The target is a helix-turn-helix domain-containing protein from Streptococcus.

Target sequence: MQDNYTTKGKHLTIDSRRLIERWKKGKSNREIASLLGKDPQTIYTEIKRGTVRKCLGKGRFKEVYSADYAQQSYENNRKRSVKKSRL

Starting nanobody, numbered sequentially along the chain: DVQLVESGGGLVQPGGSLRLSCAASESLASIDVLAWYRQGPGEQRELVAVIDDLGLSAYADSVKGRFTISRDNAKNMVYLLMSNLRPEDTAVYYCNRRPTSPWGQGTQVTVSS

Predicted starting complex, target first:
């Protein structure tokens, strides 16, 4: 936990994921974590969860974080693995 | 360096509303991310809300649905509209930028009957 912030749980909302999607284009994982008040490991894990390969055409690909994909993946894992927190 | 000055705090009853203001010493248009923080009695400073230069925002779980962050680049102001205030919202509220500037004095919000 960083000295200037408290981190509470590892839950990320779709709104936070949309911010990650935009910020990933030019900010480090550590900077994104600070901006959202989250532990850097939480952001690292989130980015791994939400990164997809996007076809650019002509056999070219790049990895892109997608908030929608990350949210869907998170919800799928929660249904299989653990109950969603109530509070 | 941008200086950010908080104001608008006060004493309010539970269930009440306040709007905090944060005045910037120079144009907000050059500032990517702005945020509100708070520090309650005996607690560490915590992030409350964040807003970027396109107006995308996120909130701490404890305030989501009750607080709204906004920015007005034309007036060089950042706002935090607080609704349905509770005693646990009592804190000194701070405005800052990312990457952080030195903290201002903050503005005290006290929620008490």
């Amino acid at each position: 936990m960083q000295d200037n912030y408290t981190t509470k749980g590892k839950h990320l909302t779709i709104d936070s994921r949309r911010l990650i999607e935009r910020w990933k284009k030019g900010k480090s994982n550590r900077e994104i974590a600070s901006l959202l008040g989250k532990d850097p490991q939480t952001i690292y894990t989130e980015i791994k969860r939400g990164t997809v390969r996007k076809c650019l055409g002509k056999g070219r690909f790049k990895e892109v974080y997608s908030a929608d994909y990350a949210q869907q993946s998170y919800e799928n894992n929660r249904k299989r693995s653990v109950k969603k927190s109530r509070l | 360096d941008v200086q950010l000055v908080e104001s608008g705090g006060g004493l309010v009853q539970p269930g009440g509303s306040l709007r905090l203001s944060c005045a910037a010493s120079e144009s907000l248009a050059s500032i990517d991310v702005l945020a509100w923080y708070r520090q309650g009695p005996g607690e560490q400073r915590e992030l409350v809300a964040v807003i970027d230069d396109l107006g995308l925002s996120a909130y701490a779980d404890s305030v989501k649905g009750r607080f709204t962050i906004s920015r007005d680049n034309a007036k060089n102001m950042v706002y935090l509209l607080m609704s349905n205030l509770r005693p646990e919202d009592t804190a000194v509220y701070y405005c800052n930028r990312r990457p952080t500037s030195p903290w201002g004095q903050g503005t005290q919000v006290t929620v008490s009957s």

All structures and outcomes here come from computational prediction, and no binding has been measured in an experiment.

## Trial 1: position 33

Val33Ile, in the nanobody's CDR1, leaves the ranking essentially unchanged. The starting design has no reliably predicted placement on the target, whereas this variant does, with Ile33 resting against the target's Trp23 and Leu35. A branched hydrocarbon suits these nonpolar partners, but the starting sequence remains the working design.

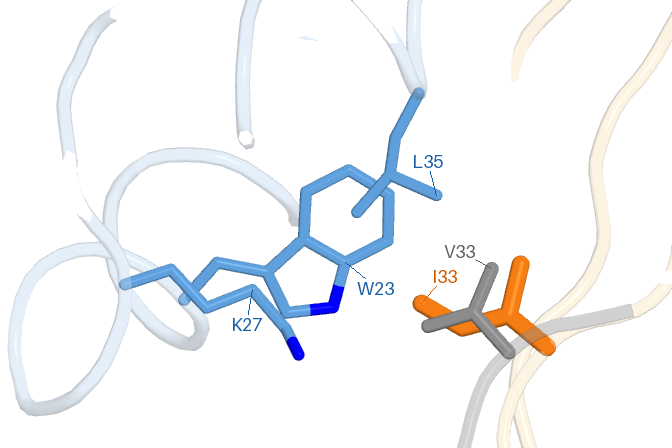
Val33Ile near the target's Trp23, Lys27 and Leu35, with the old side chain in gray, the new in orange and target residues in blue. In every panel, a dashed line is a polar contact in that particular model; the text goes by what most predictions agree on, which may be fewer bonds.

## Trial 2: position 33

With Val33Leu, the design ranks lower, and the edit is dropped. Its placement is as uncertain as that of the starting design. Leucine is an isomer of isoleucine that branches farther from the backbone, so their different results suggest that shape matters here as well as hydrophobicity.

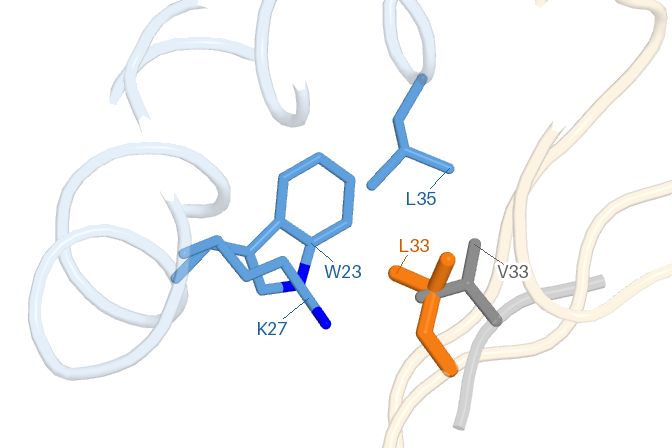
Val33Leu beside the target's Trp23, Lys27 and Leu35.

## Trial 3: position 33

Val33Trp brings a predicted loss and is set aside. The edit puts a large indole ring system in place of a compact CDR1 side chain. Neither version docks convincingly, so no particular contact accounts for the drop.

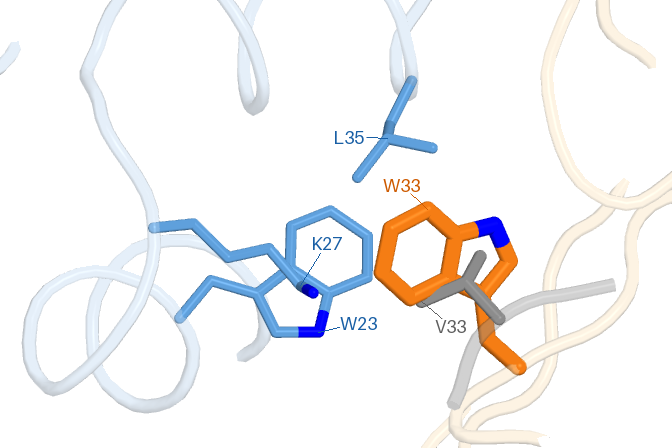
Val33Trp with the target's Trp23, Lys27 and Leu35.

## Trial 4: position 50

Val50Arg, in CDR2, ranks lower than the working design and is not kept. A small nonpolar side chain becomes long and positively charged, which is costly if the site must be buried. With the binding geometry unresolved before and after, that explanation is only a possibility.

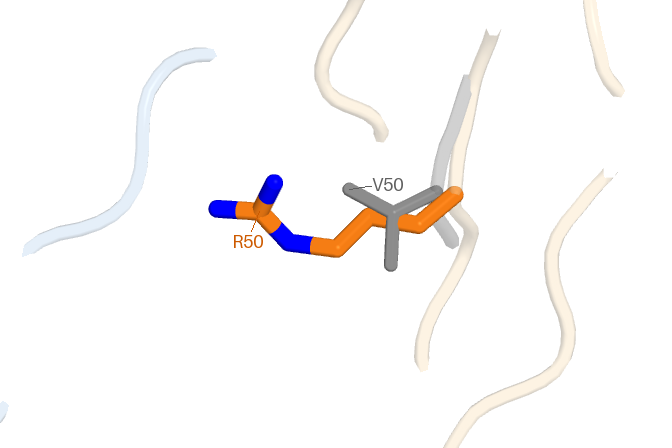
Val50Arg, with the old binder laid onto the new pose and no target residue close enough to draw.

## Trial 5: position 33

Val33Tyr makes no appreciable difference to the ranking, and the working design keeps its valine. The complex remains poorly defined. Since tyrosine is tolerated where the smaller leucine is not, bulk alone cannot explain the results at this position.

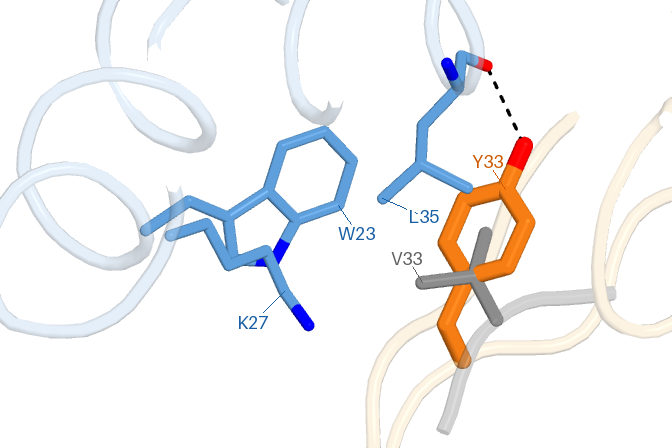
Val33Tyr alongside the target's Trp23, Lys27 and Leu35.

## Trial 6: position 52

The CDR2 edit Asp52Asn gives a predicted loss, so the aspartate stays. Asparagine keeps nearly the same shape while removing the negative charge. This hints that the carboxylate is useful, although neither design is placed firmly enough to identify a partner for it.

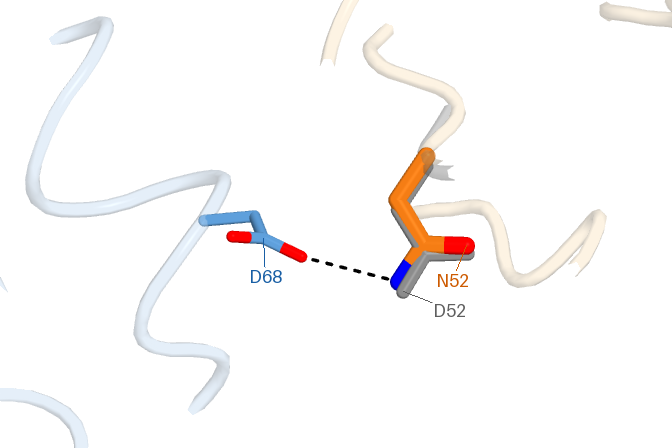
Asp52Asn near the target's Asp68, with the old binder laid onto the new pose.

## Trial 7: position 98

Arg98Tyr, in CDR3, ranks higher and becomes the working design. The nanobody now takes up a well-defined position, in which Tyr98 lies against the target's Lys27, Glu31 and Leu35 and forms a hydrogen bond with Glu31.

Tyrosine offers a ring that can cover leucine and the hydrocarbon stems of charged residues, together with a hydroxyl that can donate to a carboxylate. Removing a positive charge from the neighborhood of the target's Lys27 may also help.

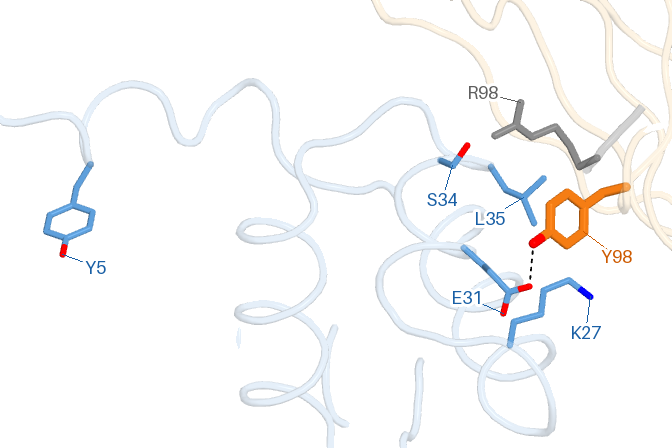
Arg98Tyr among the target's Tyr5, Lys27, Glu31, Ser34 and Leu35.

## Trial 8: positions 52, 53 and 98

Asp52Pro/Asp53Glu/Tyr98Arg produces a large predicted loss and is discarded. In the working design, the binder's Asp52 and Asp53 both form salt bridges with the target's Arg22, and Asp52 also meets the target's Leu19. The variant no longer has a dependable docking position.

Proline removes a charge and restricts the CDR2 backbone, glutamate moves the neighboring charge outward, and arginine undoes the previous trial's edit. The reversal plausibly contributes, but the share of each edit is unknown.

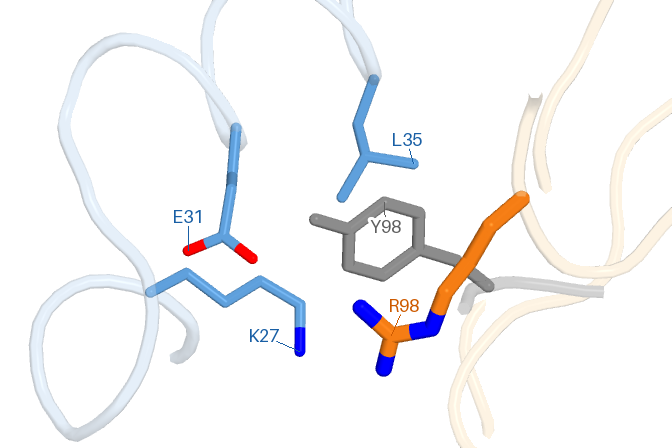
Tyr98Arg near the target's Lys27, Glu31 and Leu35, with the variant laid onto the earlier design's pose.

## Trial 9: position 33

The design ranks far lower with Val33Met, which is not carried forward. Val33 sits against the target's Trp23 in the working design, and with methionine the whole placement becomes uncertain. A flexible, unbranched chain may fit against the indole less well than compact valine does. As with leucine earlier, being nonpolar is not enough.

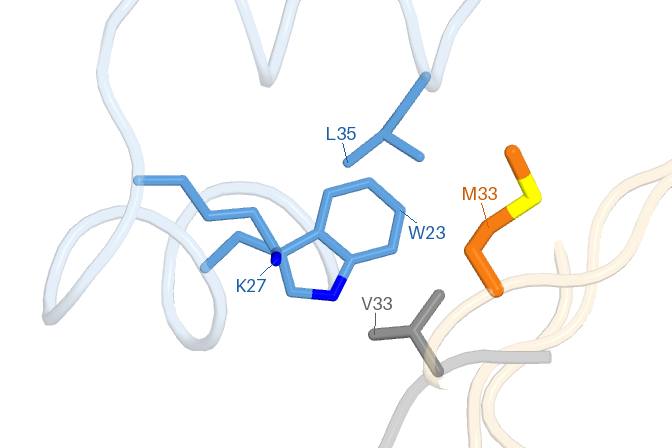
Val33Met next to the target's Trp23, Lys27 and Leu35.

## Trial 10: position 58

Ala58Trp, in CDR2, leads to a steep predicted loss, and alanine is retained. Ala58 only grazes the target's Ser16, Leu19 and Leu36, while the tryptophan variant cannot be positioned with any assurance. Light contact can look like a cavity waiting to be filled, but the space beside these helical residues is probably too tight for an indole.

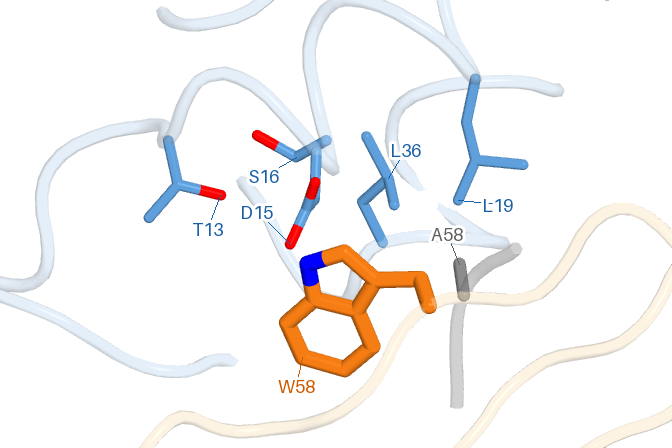
Ala58Trp with the target's Thr13, Asp15, Ser16, Leu19 and Leu36.

## Trial 11: position 98

Tyr98Leu ranks lower, leaving tyrosine in the working design. Leu98 preserves the contact with the target's Leu35 but gives up those with Lys27 and Glu31, including the hydrogen bond. Elsewhere, the binder's Asp52 comes against the target's Trp23, and its Pro99 against the target's Ser34.

Nonpolar contact with Leu35 thus appears compatible with a defined complex. In this setting, however, the new contacts seem not to repay the loss of tyrosine's reach and polar tip.

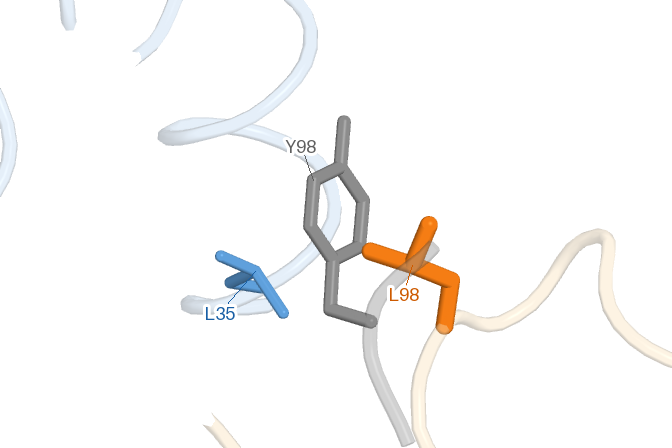
Tyr98Leu beside the target's Leu35, with the old binder laid onto the new pose.

## Trial 12: position 52

A large predicted loss follows Asp52Trp, and the edit is rejected. The aspartate's salt bridge to the target's Arg22 and its contact with Leu19 give way to an unresolved complex. Tryptophan adds bulk as well as removing charge, but the similarly sized asparagine also ranked below aspartate. The missing negative charge is the simplest explanation that covers both.

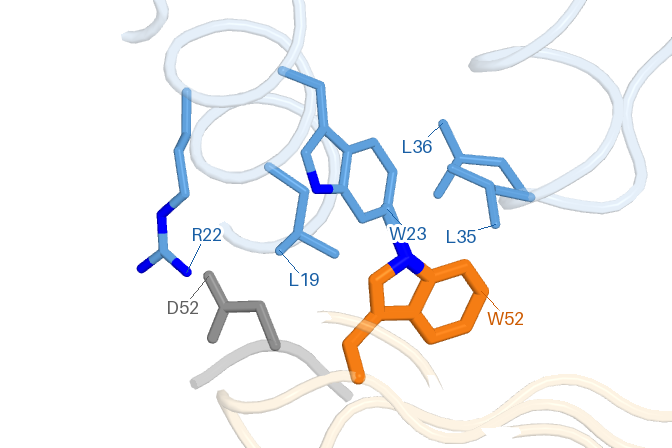
Asp52Trp among the target's Leu19, Arg22, Trp23, Leu35 and Leu36.

## Trial 13: positions 50, 52 and 53

Val50Arg/Asp52Lys/Asp53Trp ranks far below the working design and goes no further. Before these edits, the binder's Val50 lies against the target's Trp23, and its two aspartates pair with the target's Arg22. Afterward, no trustworthy arrangement emerges.

CDR2 has lost both acids and acquired two bases, so repulsion from Arg22 is likely, along with disruption of the nonpolar contact at Trp23. The trial cannot separate these effects.

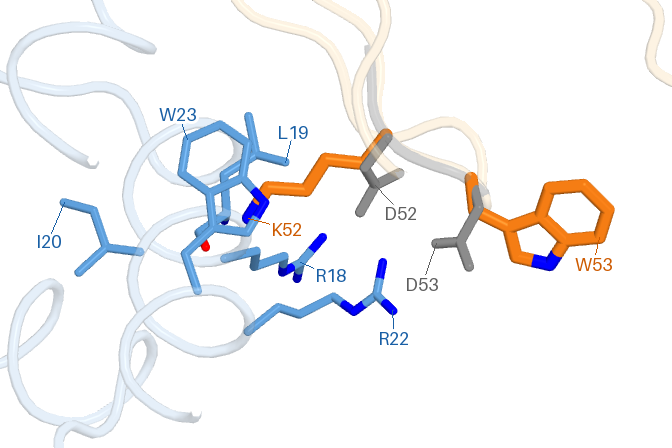
Asp53Trp and Asp52Lys near the target's Arg18, Leu19, Ile20, Arg22 and Trp23, with the variant laid onto the earlier design's pose.

## Trial 14: position 57

Ser57Arg, in CDR2, yields a predicted gain and joins Tyr98 in the working design. Like the serine before it, Arg57 only brushes the target's Asp15 and Leu19. The new interaction appears in CDR1, where the binder's Asp32 forms a salt bridge with the target's Arg22.

A positive charge near the target's Asp15 could be favorable, but no salt bridge is modelled between them. The local contacts do not explain the gain, which may arise indirectly.

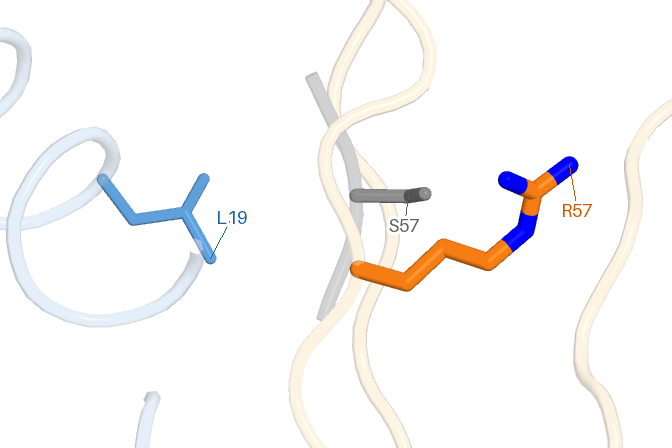
Ser57Arg beside the target's Leu19.

## Trial 15: positions 54, 98 and 101

Leu54Ala/Tyr98Met/Ser101Glu ranks higher, and all three edits pass into the working design. In CDR2, Ala54 retains only a glancing contact with the target's Arg22, against which leucine rested. In CDR3, Met98 keeps the contact with the target's Leu35 but not those with Lys27 and Glu31. Position 101 has no consistent partner as either serine or glutamate.

The nanobody also shifts on the target. Its Asp32 switches salt-bridge partner from the target's Arg22 to Lys27, its Val33 reaches the target's Leu35, and its framework Tyr37 meets the target's Tyr5. The salt bridge between the binder's Asp61 and the target's Lys38 disappears.

The gain may come from this overall reseating, and no single edit can be credited. It does show that the hydrogen bond to the target's Glu31 is dispensable in the new arrangement.

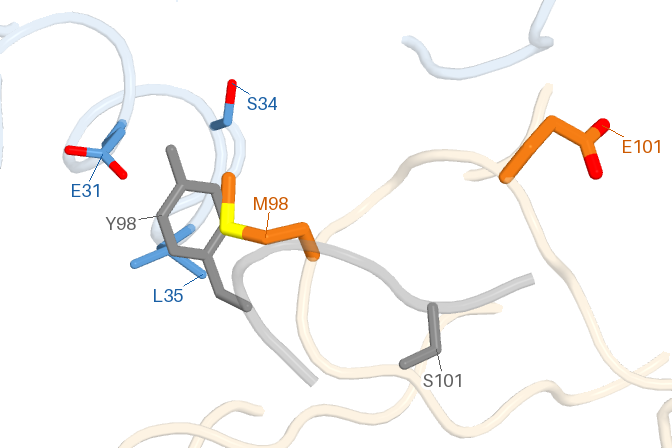
Tyr98Met and Ser101Glu with the target's Glu31, Ser34 and Leu35, and the old binder laid onto the new pose.

## Trial 16: position 99

Pro99His, in CDR3, causes a large predicted loss, so proline remains. Pro99 nestles against the target's Tyr5 and Ser34. Histidine keeps the Ser34 contact and adds a hydrogen bond to it involving the backbone, but no longer touches Tyr5.

The framework loosens too. The binder's Tyr37 leaves the target's Tyr5, its Gln44 leaves the target's Thr6, and its Arg45 loses a backbone-to-backbone hydrogen bond with the target's Asn4. Proline's rigid ring probably helps hold this target strand against the framework, a role the added hydrogen bond does not replace.

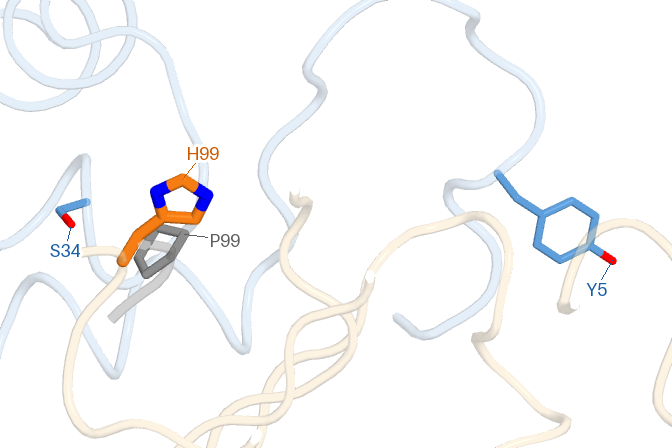
Pro99His with the target's Tyr5 and Ser34.

## Trial 17: positions 50, 56 and 57

With Val50Arg/Leu56Ile/Arg57Leu, the design ranks far lower, and none of the edits is kept. In the working design, Val50 contacts the target's Trp23, Leu56 lies along the target's Arg18, Leu19 and Arg22, and Arg57 skims the target's Asp15 and Leu19. The variant's position on the target is indeterminate.

Val50Arg is a reasonable suspect because it also ranks lower on its own. The altered branching at position 56 and the loss of Arg57 may contribute as well.

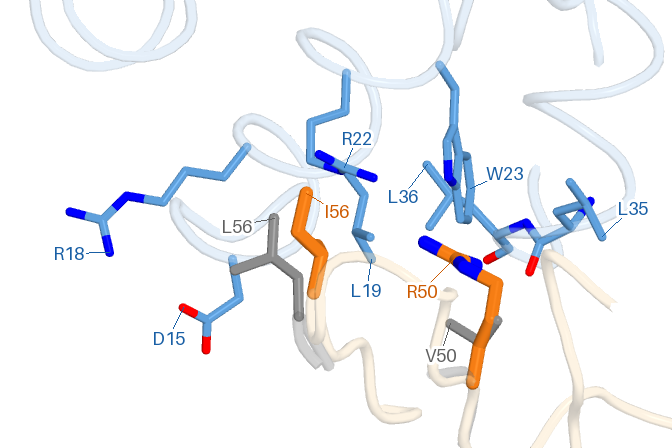
Val50Arg and Leu56Ile near the target's Asp15, Arg18, Leu19, Arg22, Trp23, Leu35 and Leu36, with the variant laid onto the earlier design's pose.

## The final design

The best design comes from trial 15 and differs from the start by Leu54Ala/Ser57Arg/Arg98Met/Ser101Glu. It ranks far higher than the starting nanobody, and its interface is predicted with confidence.

Final sequence: DVQLVESGGGLVQPGGSLRLSCAASESLASIDVLAWYRQGPGEQRELVAVIDDAGLRAYADSVKGRFTISRDNAKNMVYLLMSNLRPEDTAVYYCNRMPTEPWGQGTQVTVSS

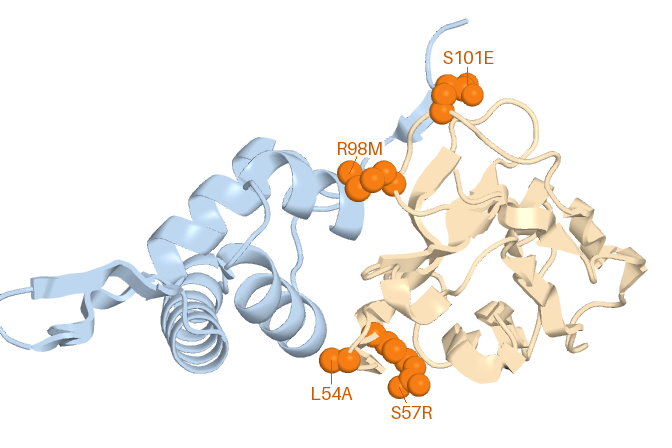
The whole final complex, with the target in pale blue, the binder in pale orange and side chains that differ from the start as orange spheres.

## What the target wants from a binder

The predictions favor acids opposite the target's basic residues. The binder's Asp52 and Asp53 pair with Arg22, its Asp32 with Lys27, and its framework Glu46 with Lys8. The evidence is most direct for Asp52, where both single replacements rank lower.

They also favor well-fitted nonpolar side chains over the target's helices. The binder's Val33 and Val50 cover Trp23, its Val33 and Met98 meet Leu35, its Leu56 lies along Arg18, Leu19 and Arg22, and its Leu47 rests on Leu36 and the adjoining Gly37. Position 98 does best with tyrosine or, alongside Ala54 and Glu101, methionine. Arginine is preferred to serine at position 57, for reasons that remain unclear.

The target's strand from Asn4 to Thr6 is held largely by the framework, through backbone hydrogen bonds from Arg45 and contacts from Tyr37 and Gln44. The binder's Pro99, against the target's Tyr5, appears to support this pairing.

The predictions argue against arginine at binder positions 50 and 98, loss of the acid at 52, tryptophan at 58, histidine at 99, and leucine, methionine or tryptophan at 33. An extra local contact can come with a lower ranking when it disturbs the fit across the rest of the interface.